# Reading a minibinder interface, mutation by mutation

A tryptophan on one of the target's helices lies next to a β-sheet, right where the binder lays down its first strand. The target is a Mutator family transposase from *Spirochaeta thermophila*, possibly just one domain of it. The binder has 68 residues, with three helices following that strand.

Target sequence: MLDGVWGKLRGKGRRGLVVLSAVGVKEDGSHELLDWVVAEREDRASYERLLTRLYERGLHEVELVVADEAEGIWQAVETVYPEAKKQVCLWHLERTLERTLLNELRGKEKRHVQEMRRAFRDAYRKLLAAREKEEAEKALEGFWKEWGARAPRMSAALLWRKDRLFSYLELPYEWKEKVRTNALVENLFRHMRTFLRRYPGYMSRAHADEAVGLYVVGMQIHSQCGRRTPYQLQLNFNTPP

Starting binder: MSIVLFIKEEQRRAHFREPFKELLAEYGQLSEELIEFLLDEAKKLNAYFGIYMQVRYQLRRGEFRWRR

The predicted pose of the binder on its target:
């Protein structure tokens, strides 16, 4: 998420621009930025532009797409990568469900609300402990039986996403762990957010594009070569094989 | 806002071939041999985007040198 960049891009106010990015997860579970677009809105058309550019550049097969639910994202994915499995981001979903739960418990005693939040977090963690689809479906039924009457709105919100909740369980172990542990989103956002905080204000779209690109080069090299900064590592392509 | 794609190595390599070609052509350095070398280096480092951006950076500064 690049919320801090909105106010620093050229244009008027915070309604100017957003950056949409596509991050690839490799077989070993590490990640790599694939491409990005700068857009005026986070909508189906913007996601279709990003995905279509990936496809036109040779990325024809995608095993799984993980995304936070935004307007038109799944339609865009279905249009460009109809064979890809679709997975809601489990990190964002937890926050969404907890927010729904808190709204549903508005006006209740604070101690009761805190107990329900802890119970939800434990139940969500238990739900994600499933290792196979059959086990996951049983866990989902158990979740509904426990929570359906206690928090019907939160429970309904979970059930509305059931078809995209466990798509990741069909993947190899390394990939299943990346989706289940939420590590992908947290690591990516943390590094990007830290970098963008230090960027000077009043940058153009072209400067934003280059700055993100340079940061990502440093981040990729850093993850492979230790904790070196981007400015301390240079690649030499003059060396013969 | 990010979308996350789980993709196999072959698809990542295929995705970056065209960007490398376009980049090298822009600077008059288009060579199938160089493209394959860069893709092989990117595979070795498991960092296709990283290598692409480093090459782009060096080309923009006039510092990119490659000999067979």
């Amino acid at each position: 998420m690049l919320d801090g960049v909105w106010g620093k891009l050229r244009g008027k106010g915070r309604r100017g621009l957003v950056v949409l990015s596509a991050v690839g997860v490799k077989e070993d579970g590490s990640h790599e930025l694939l491409d990005w677009v700068v857009a005026e809105r986070e909508d189906r058309a913007s996601y279709e532009r990003l995905l279509t550019r990936l496809y036109e550049r040779g990325l024809h097969e995608v095993e799984l797409v993980v995304a936070d639910e935004a307007e038109g994202i799944w339609q865009a994915v279905e249009t460009v990568y109809p064979e890809a499995k679709k997975q809601v981001c489990l990190w964002h979903l937890e926050r969404t469900l907890e927010r729904t739960l808190l709204n549903e418990l508005r006006g209740k005693e604070k101690r009761h609300v805190q107990e329900m939040r802890r119970a939800f977090r434990d139940a969500y963690r238990k739900l994600l402990a499933a290792r196979e689809k059959e086990e996951a479906e049983k866990a989902l039924e158990g979740f509904w039986k426990e929570w359906g009457a206690r928090a019907p709105r939160m429970s309904a919100a979970l059930l509305w996403r059931k078809d995209r909740l466990f798509s990741y369980l069909e993947l190899p172990y390394e990939w299943k762990e990346k989706v289940r542990t939420n590590a992908l989103v947290e690591n990516l956002f943390r590094h990007m957010r830290t970098f963008l905080r230090r960027y000077p204000g009043y940058m153009s779209r072209a400067h934003a594009d280059e700055a993100v690109g340079l940061y990502v080069v440093g981040m990729q090299i850093h993850s492979q070569c230790g904790r070196r900064t981007p400015y301390q590592l240079q690649l030499n392509f003059n060396t013969p094989p | 806002m990010s979308i996350v794609l789980f993709i196999k190595e072959e698809q990542r390599r295929a995705h970056f071939r065209e960007p490398f070609k376009e980049l090298l052509a822009e600077y008059g350095q288009l060579s199938e041999e160089l493209i394959e070398f860069l893709l092989d280096e990117a595979k070795k480092l498991n960092a296709y985007f990283g290598i692409y951006m480093q090459v782009r950076y060096q080309l923009r500064r006039g510092e990119f040198r490659w000999r067979r």

All structures and binding changes here are computed predictions, not measurements. Each design is compared with the reference, the best one so far, and mutations always belong to the binder.

## I51M and R65L

Binder I51, in the third helix, rests against target L235, while loop residue R65 touches and hydrogen-bonds to target N238. True or false: these mutations strengthen binding.

False; predicted binding gets weaker, and the reference stays. The variant cannot be placed reliably on the target, so contacts offer no explanation.

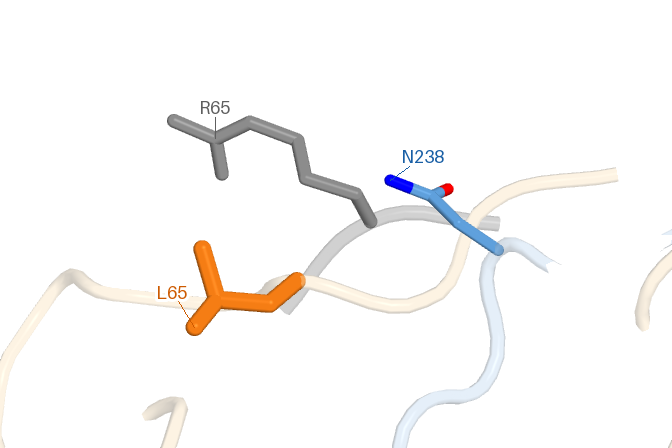
R65L near target N238, with the variant laid onto the earlier design's pose (old side chain gray, new one orange, target residues blue). Throughout, dashed lines are the polar contacts of just the one model drawn; the text counts only contacts that most of the models share.

## H15Y and E18A

In the binder's first helix, H15 lies against target L54, R57 and L59, and E18 grazes R57. Suppose both mutations were present. Would this become a poorer binder?

No, a far better one by prediction, and it becomes the reference. Y15 keeps those neighbors, reaches target L34 and hydrogen-bonds to its backbone, while A18 settles against R57. Tyrosine's longer reach and hydroxyl probably suit this partly greasy, partly polar patch, though alanine may share the credit.

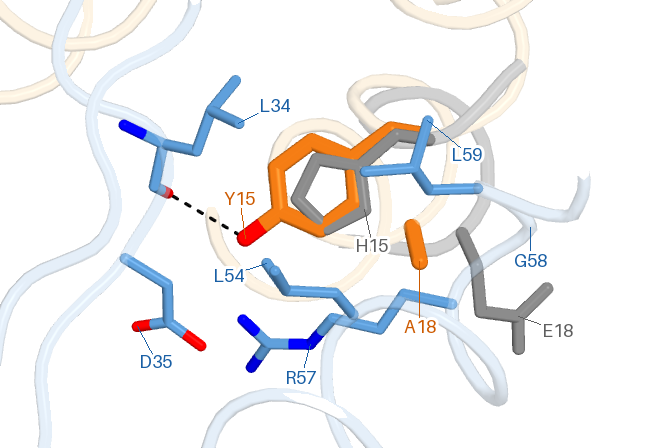
H15Y and E18A with target L34, D35, L54, R57 and L59.

## F6M and P19A

F6, on the binder's strand, contacts target V25, L64, V66, W175, K178 and V179, and pairs with the backbone of E63 and L64. Binder P19 only brushes target R57. Does binding get worse or better?

Better, most likely, and both mutations are carried forward. M6 retains only target V25 and W175, but A19 now meets R57 and binder Y15 gains a hydrogen bond to target D35. Removing a proline may steady the first helix enough to outweigh the lost contacts.

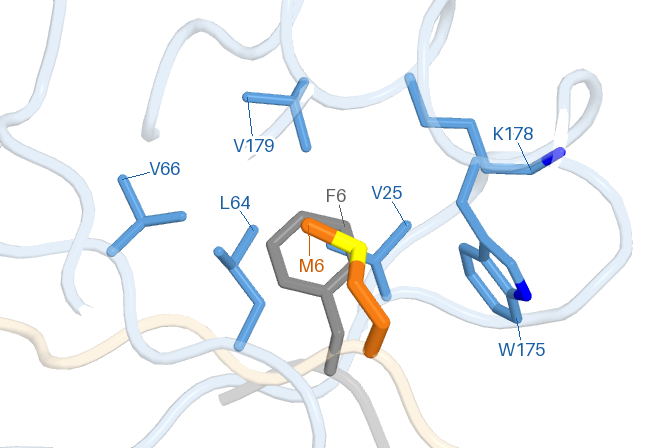
F6M with target V25, L64, V66, W175, K178 and V179.

## I7M, E9R and Q11K

Binder I7 touches target G24 and L34 and pairs with V25. In the first helix, E9's backbone bonds to target E27, and Q11 touches L59 and bonds to E61's backbone. After these mutations, does the binder attach better?

No, it is predicted to attach far less well, so the reference stands. M7 keeps only the backbone pairing, R9 hardly reaches E27, and K11 trades its contacts for a salt bridge with E61. That bridge may be poor compensation for the lost nonpolar fit.

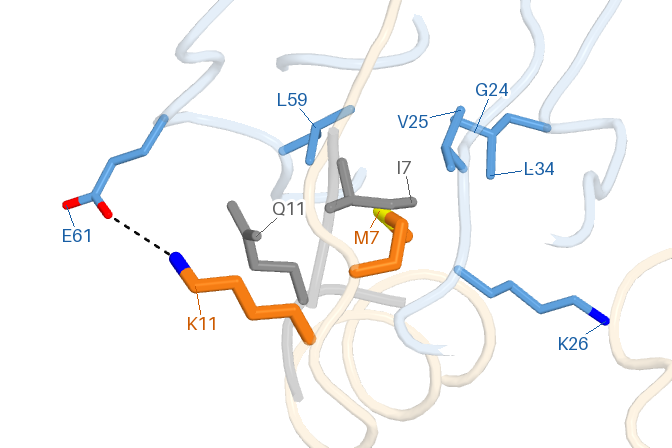
I7M and Q11K with target G24, V25, L34, L59 and E61.

## L5F and E9L

Binder L5 pairs with target V23 and V25 and touches V65; E9 has its backbone bond to target E27. What do these mutations do to the strength of the complex?

They weaken it in the model and are dropped. F5 adds target A22, L54, L59, V62 and Y81, while L9 loses its bond and binder R12 loses a salt bridge to E27. The ring may crowd its pocket, or the polar losses may dominate.

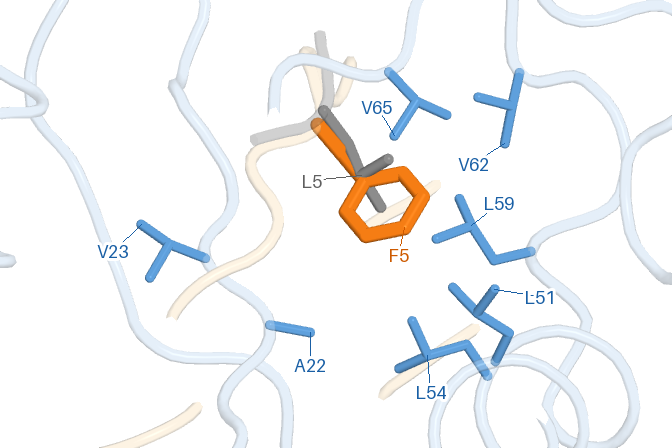
L5F with target A22, V23, L51, L54, L59, V62 and V65.

## M1V, Y15I and Y48K

Binder M1 touches target L2, D3, E42 and D68. Y15 now hydrogen-bonds to target D35 and R57, and Y48, in the third helix, bonds through its backbone to target E32. True or false: this trio strengthens binding.

False; computed binding gets much weaker, and the reference holds. V1 keeps E42 and meets Y47 but loses the other three. I15 retains most nonpolar contacts without the hydrogen bonds, and K48 touches E32 without bonding. Any of these losses could contribute.

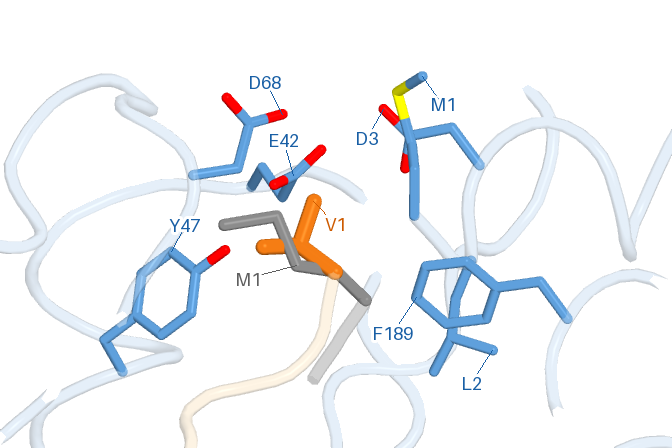
M1V with target M1, L2, D3, E42, Y47 and D68.

## F37H and R67M

F37, in the binder's second helix, leans on target F237, and tail residue R67 skims target P241. With both mutated, would this be a poorer binder?

No, it is predicted to be about as good, and the reference is kept. H37 has no lasting contact, and M67 skims P240 instead. This edge of the interface appears tolerant.

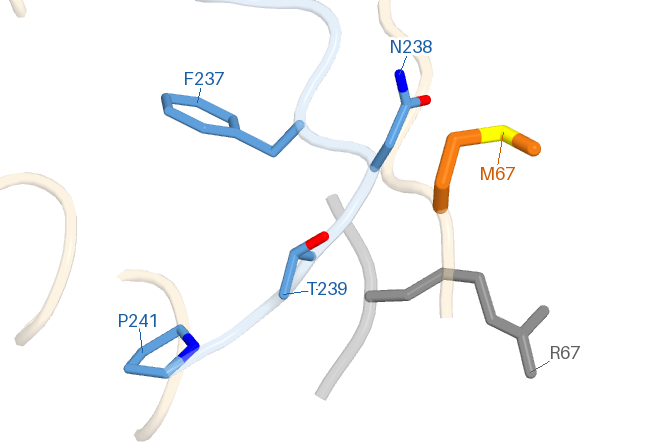
R67M with target F237, N238, T239 and P241.

## M6I and Y48F

Binder M6 touches target V25 and W175, and Y48 has its backbone bond to target E32. Can you tell whether binding gets worse or better?

Much worse, most likely, so neither mutation is kept. Yet I6 adds contact and backbone pairing with target E63 and L64, and F48 preserves its bond. Binder R12 loses its bridge to target E27, but the contacts do not really explain so large a drop.

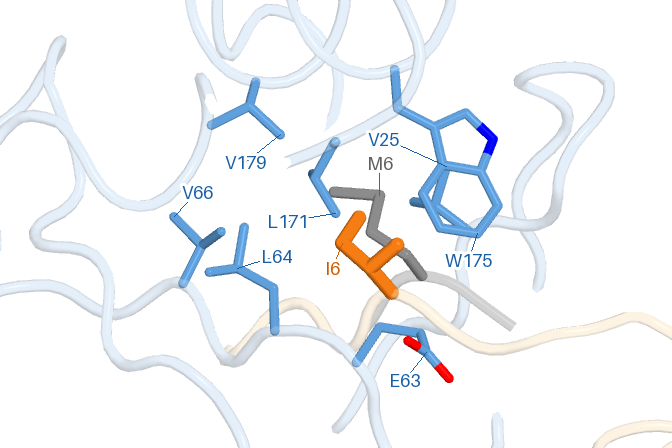
M6I with target V25, E63, L64, V66, W175 and V179.

## R12K and I51M

R12, in the binder's first helix, touches target K26 and forms salt bridges with E27 and E32. Binder I51 now only grazes target Y231. Does the mutated binder attach better than before?

No, about as before in the prediction, leaving the reference unchanged. K12 keeps the E32 bridge, loses the other and sits near the like charge of K26, while M51 reaches target L235. Both changes may be mild, or they may cancel.

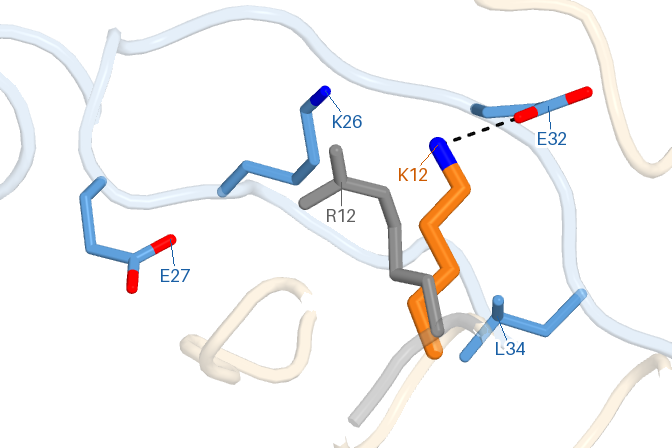
R12K with target K26, E27, E32 and L34.

## I7W and R12K

Binder I7 fits against target G24 and L34, and R12 bridges target E27 and E32. What does this pair of mutations do to the complex?

It greatly weakens it, by prediction, and is discarded. No trustworthy binding arrangement emerges. Since R12K was tolerated alongside I51M, tryptophan is the likelier cause, perhaps too bulky for isoleucine's space.

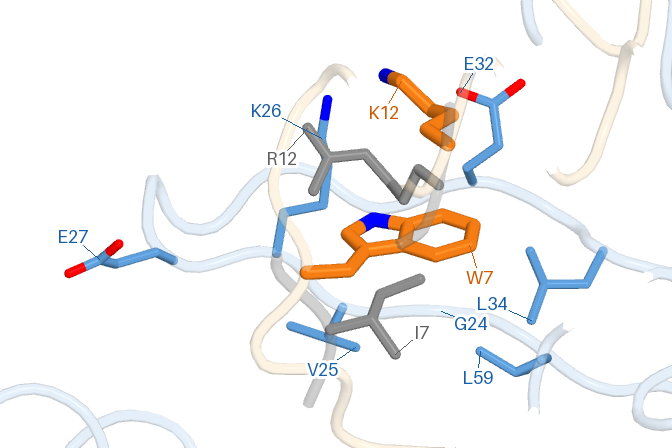
I7W and R12K with target G24, V25, K26, E27, E32 and L34.

## M6F, L45E and G50P

Binder M6 touches target V25 and W175. L45, in the second helix, has no stable target contact, and G50, in the third, brushes target E32 and Q220. True or false: these mutations strengthen binding.

True, predicted binding improves, giving a new reference. F6 regains target L64, V66, K178, V179 and its backbone pairing. E45 stays clear of the target, and P50 touches it only lightly. The ring plausibly fills the pocket better, but an earlier design improved while losing it, so the other two mutations may matter through the binder's own fold.

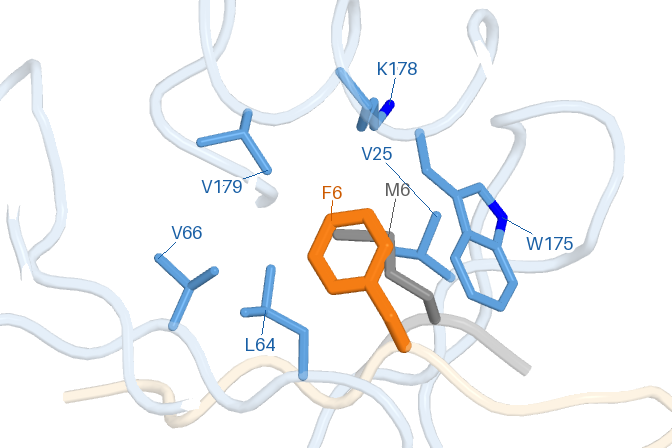
M6F with target V25, L64, V66, W175, K178 and V179.

## Q11E and Y15E

Binder Q11 touches target L59 and bonds to the backbone of H60 and E61. Y15 covers target L54 and L59 and bonds to L34, D35 and R57. Suppose both became glutamate. Would the binder be poorer?

Yes, far poorer in the model, so the reference remains. E11 sits beside target E61's like charge. E15 gains a salt bridge with R57 but loses L34, D35 and L54. Repulsion and the missing ring probably outweigh that bridge.

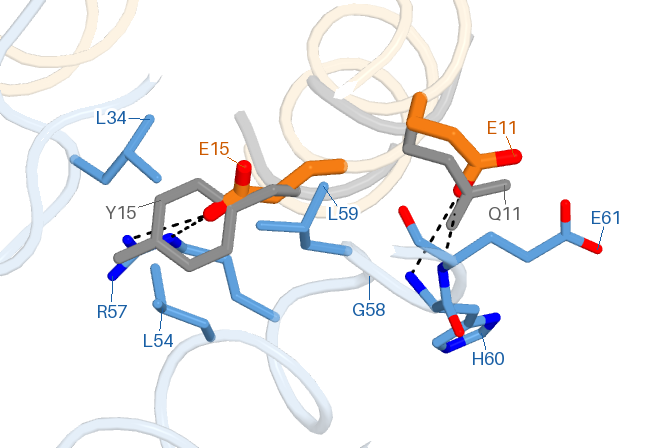
Y15E and Q11E with target L34, L54, R57, L59, H60 and E61.

## L5K, Y57F and R65E

Binder L5 nestles against target V62 and V65. Y57, in the third helix, touches target V217, and R65 touches target N238. Does binding get worse or better?

Far worse, most likely, and all three are set aside. K5 leaves V65, touches L59 and bonds to E61's backbone. F57 shifts to target G213 and L214, and E65 scarcely reaches N238. Putting a charge among nonpolar side chains at position 5 is a plausible cost.

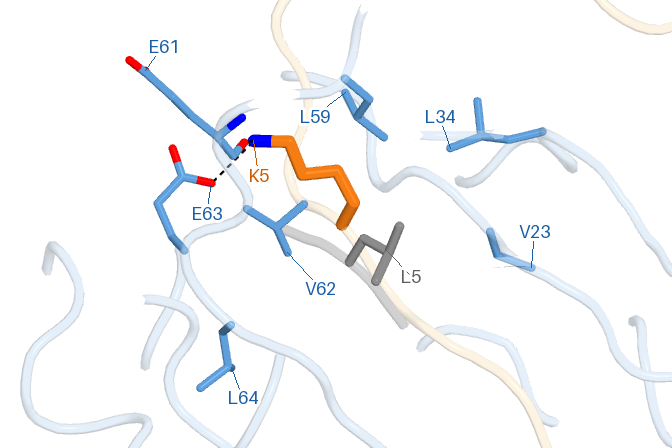
L5K with target V23, L34, L59, E61 and V62.

## Q54D and R65Q

Q54, in the binder's third helix, rests on target Q232, and R65 on target N238. Could you say whether the binder attaches better after these mutations?

No, it is expected to attach about as before, and the reference stays. D54 just brushes target L233, and Q65 brushes F237 and N238. The original contacts seem to contribute little.

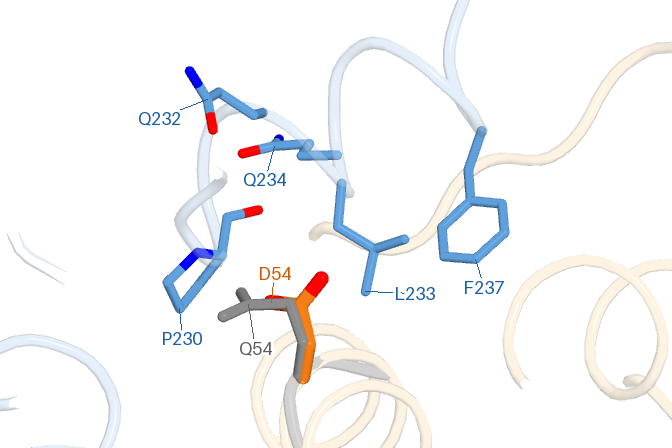
Q54D with target P230, Q232, L233, Q234 and F237.

## E9I, R56K and R60D

Binder E9 bonds through its backbone to target E27. In the third helix, R56 and R60 form salt bridges with target D209 and E210, respectively. What do the mutations do to the complex?

They are predicted to weaken it greatly and are not kept. I9 preserves its bond and touches target K26, but both bridges vanish. Stripping positive charge from beside this acidic patch may be costly, although every design replacing E9 has fared worse.

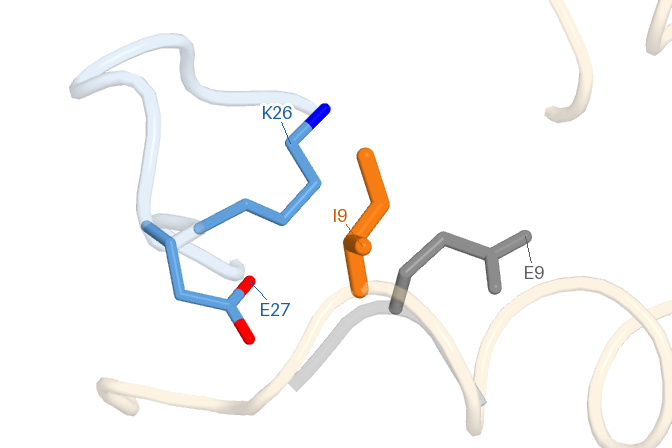
E9I with target K26 and E27.

## What this target wants from a binder

The best design overall comes from the M6F, L45E and G50P step and is predicted to bind far better than the start. It carries H15Y, E18A, P19A, L45E and G50P, with the original F6 restored.

Final binder: MSIVLFIKEEQRRAYFRAAFKELLAEYGQLSEELIEFLLDEAKKENAYFPIYMQVRYQLRRGEFRWRR

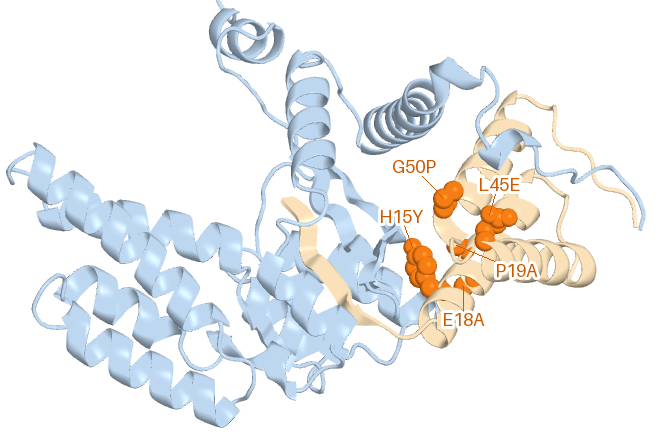
The final complex, with the target pale blue, the binder pale orange and side chains that differ from the start as orange spheres.

Mutations always came in groups, so preferences at single positions are inferences. The predictions favor a binder strand that pairs with the target's sheet and presents nonpolar side chains: M1, I3, L5 and I7, plus phenylalanine, or possibly methionine, at position 6 against target W175.

In the binder's first helix, they favor tyrosine at 15 for both its ring and its hydrogen bonds, alanines at 18 and 19 beside target R57, and keeping E9, Q11 and a positive residue at 12. In the third helix, they favor keeping Y48 and the arginines at 56 and 60 that face target D209 and E210.

They argue against extra bulk at binder positions 5 and 7, charge at 5 or 11, and glutamate at 15. Positions 37, 54 and 67 look more forgiving.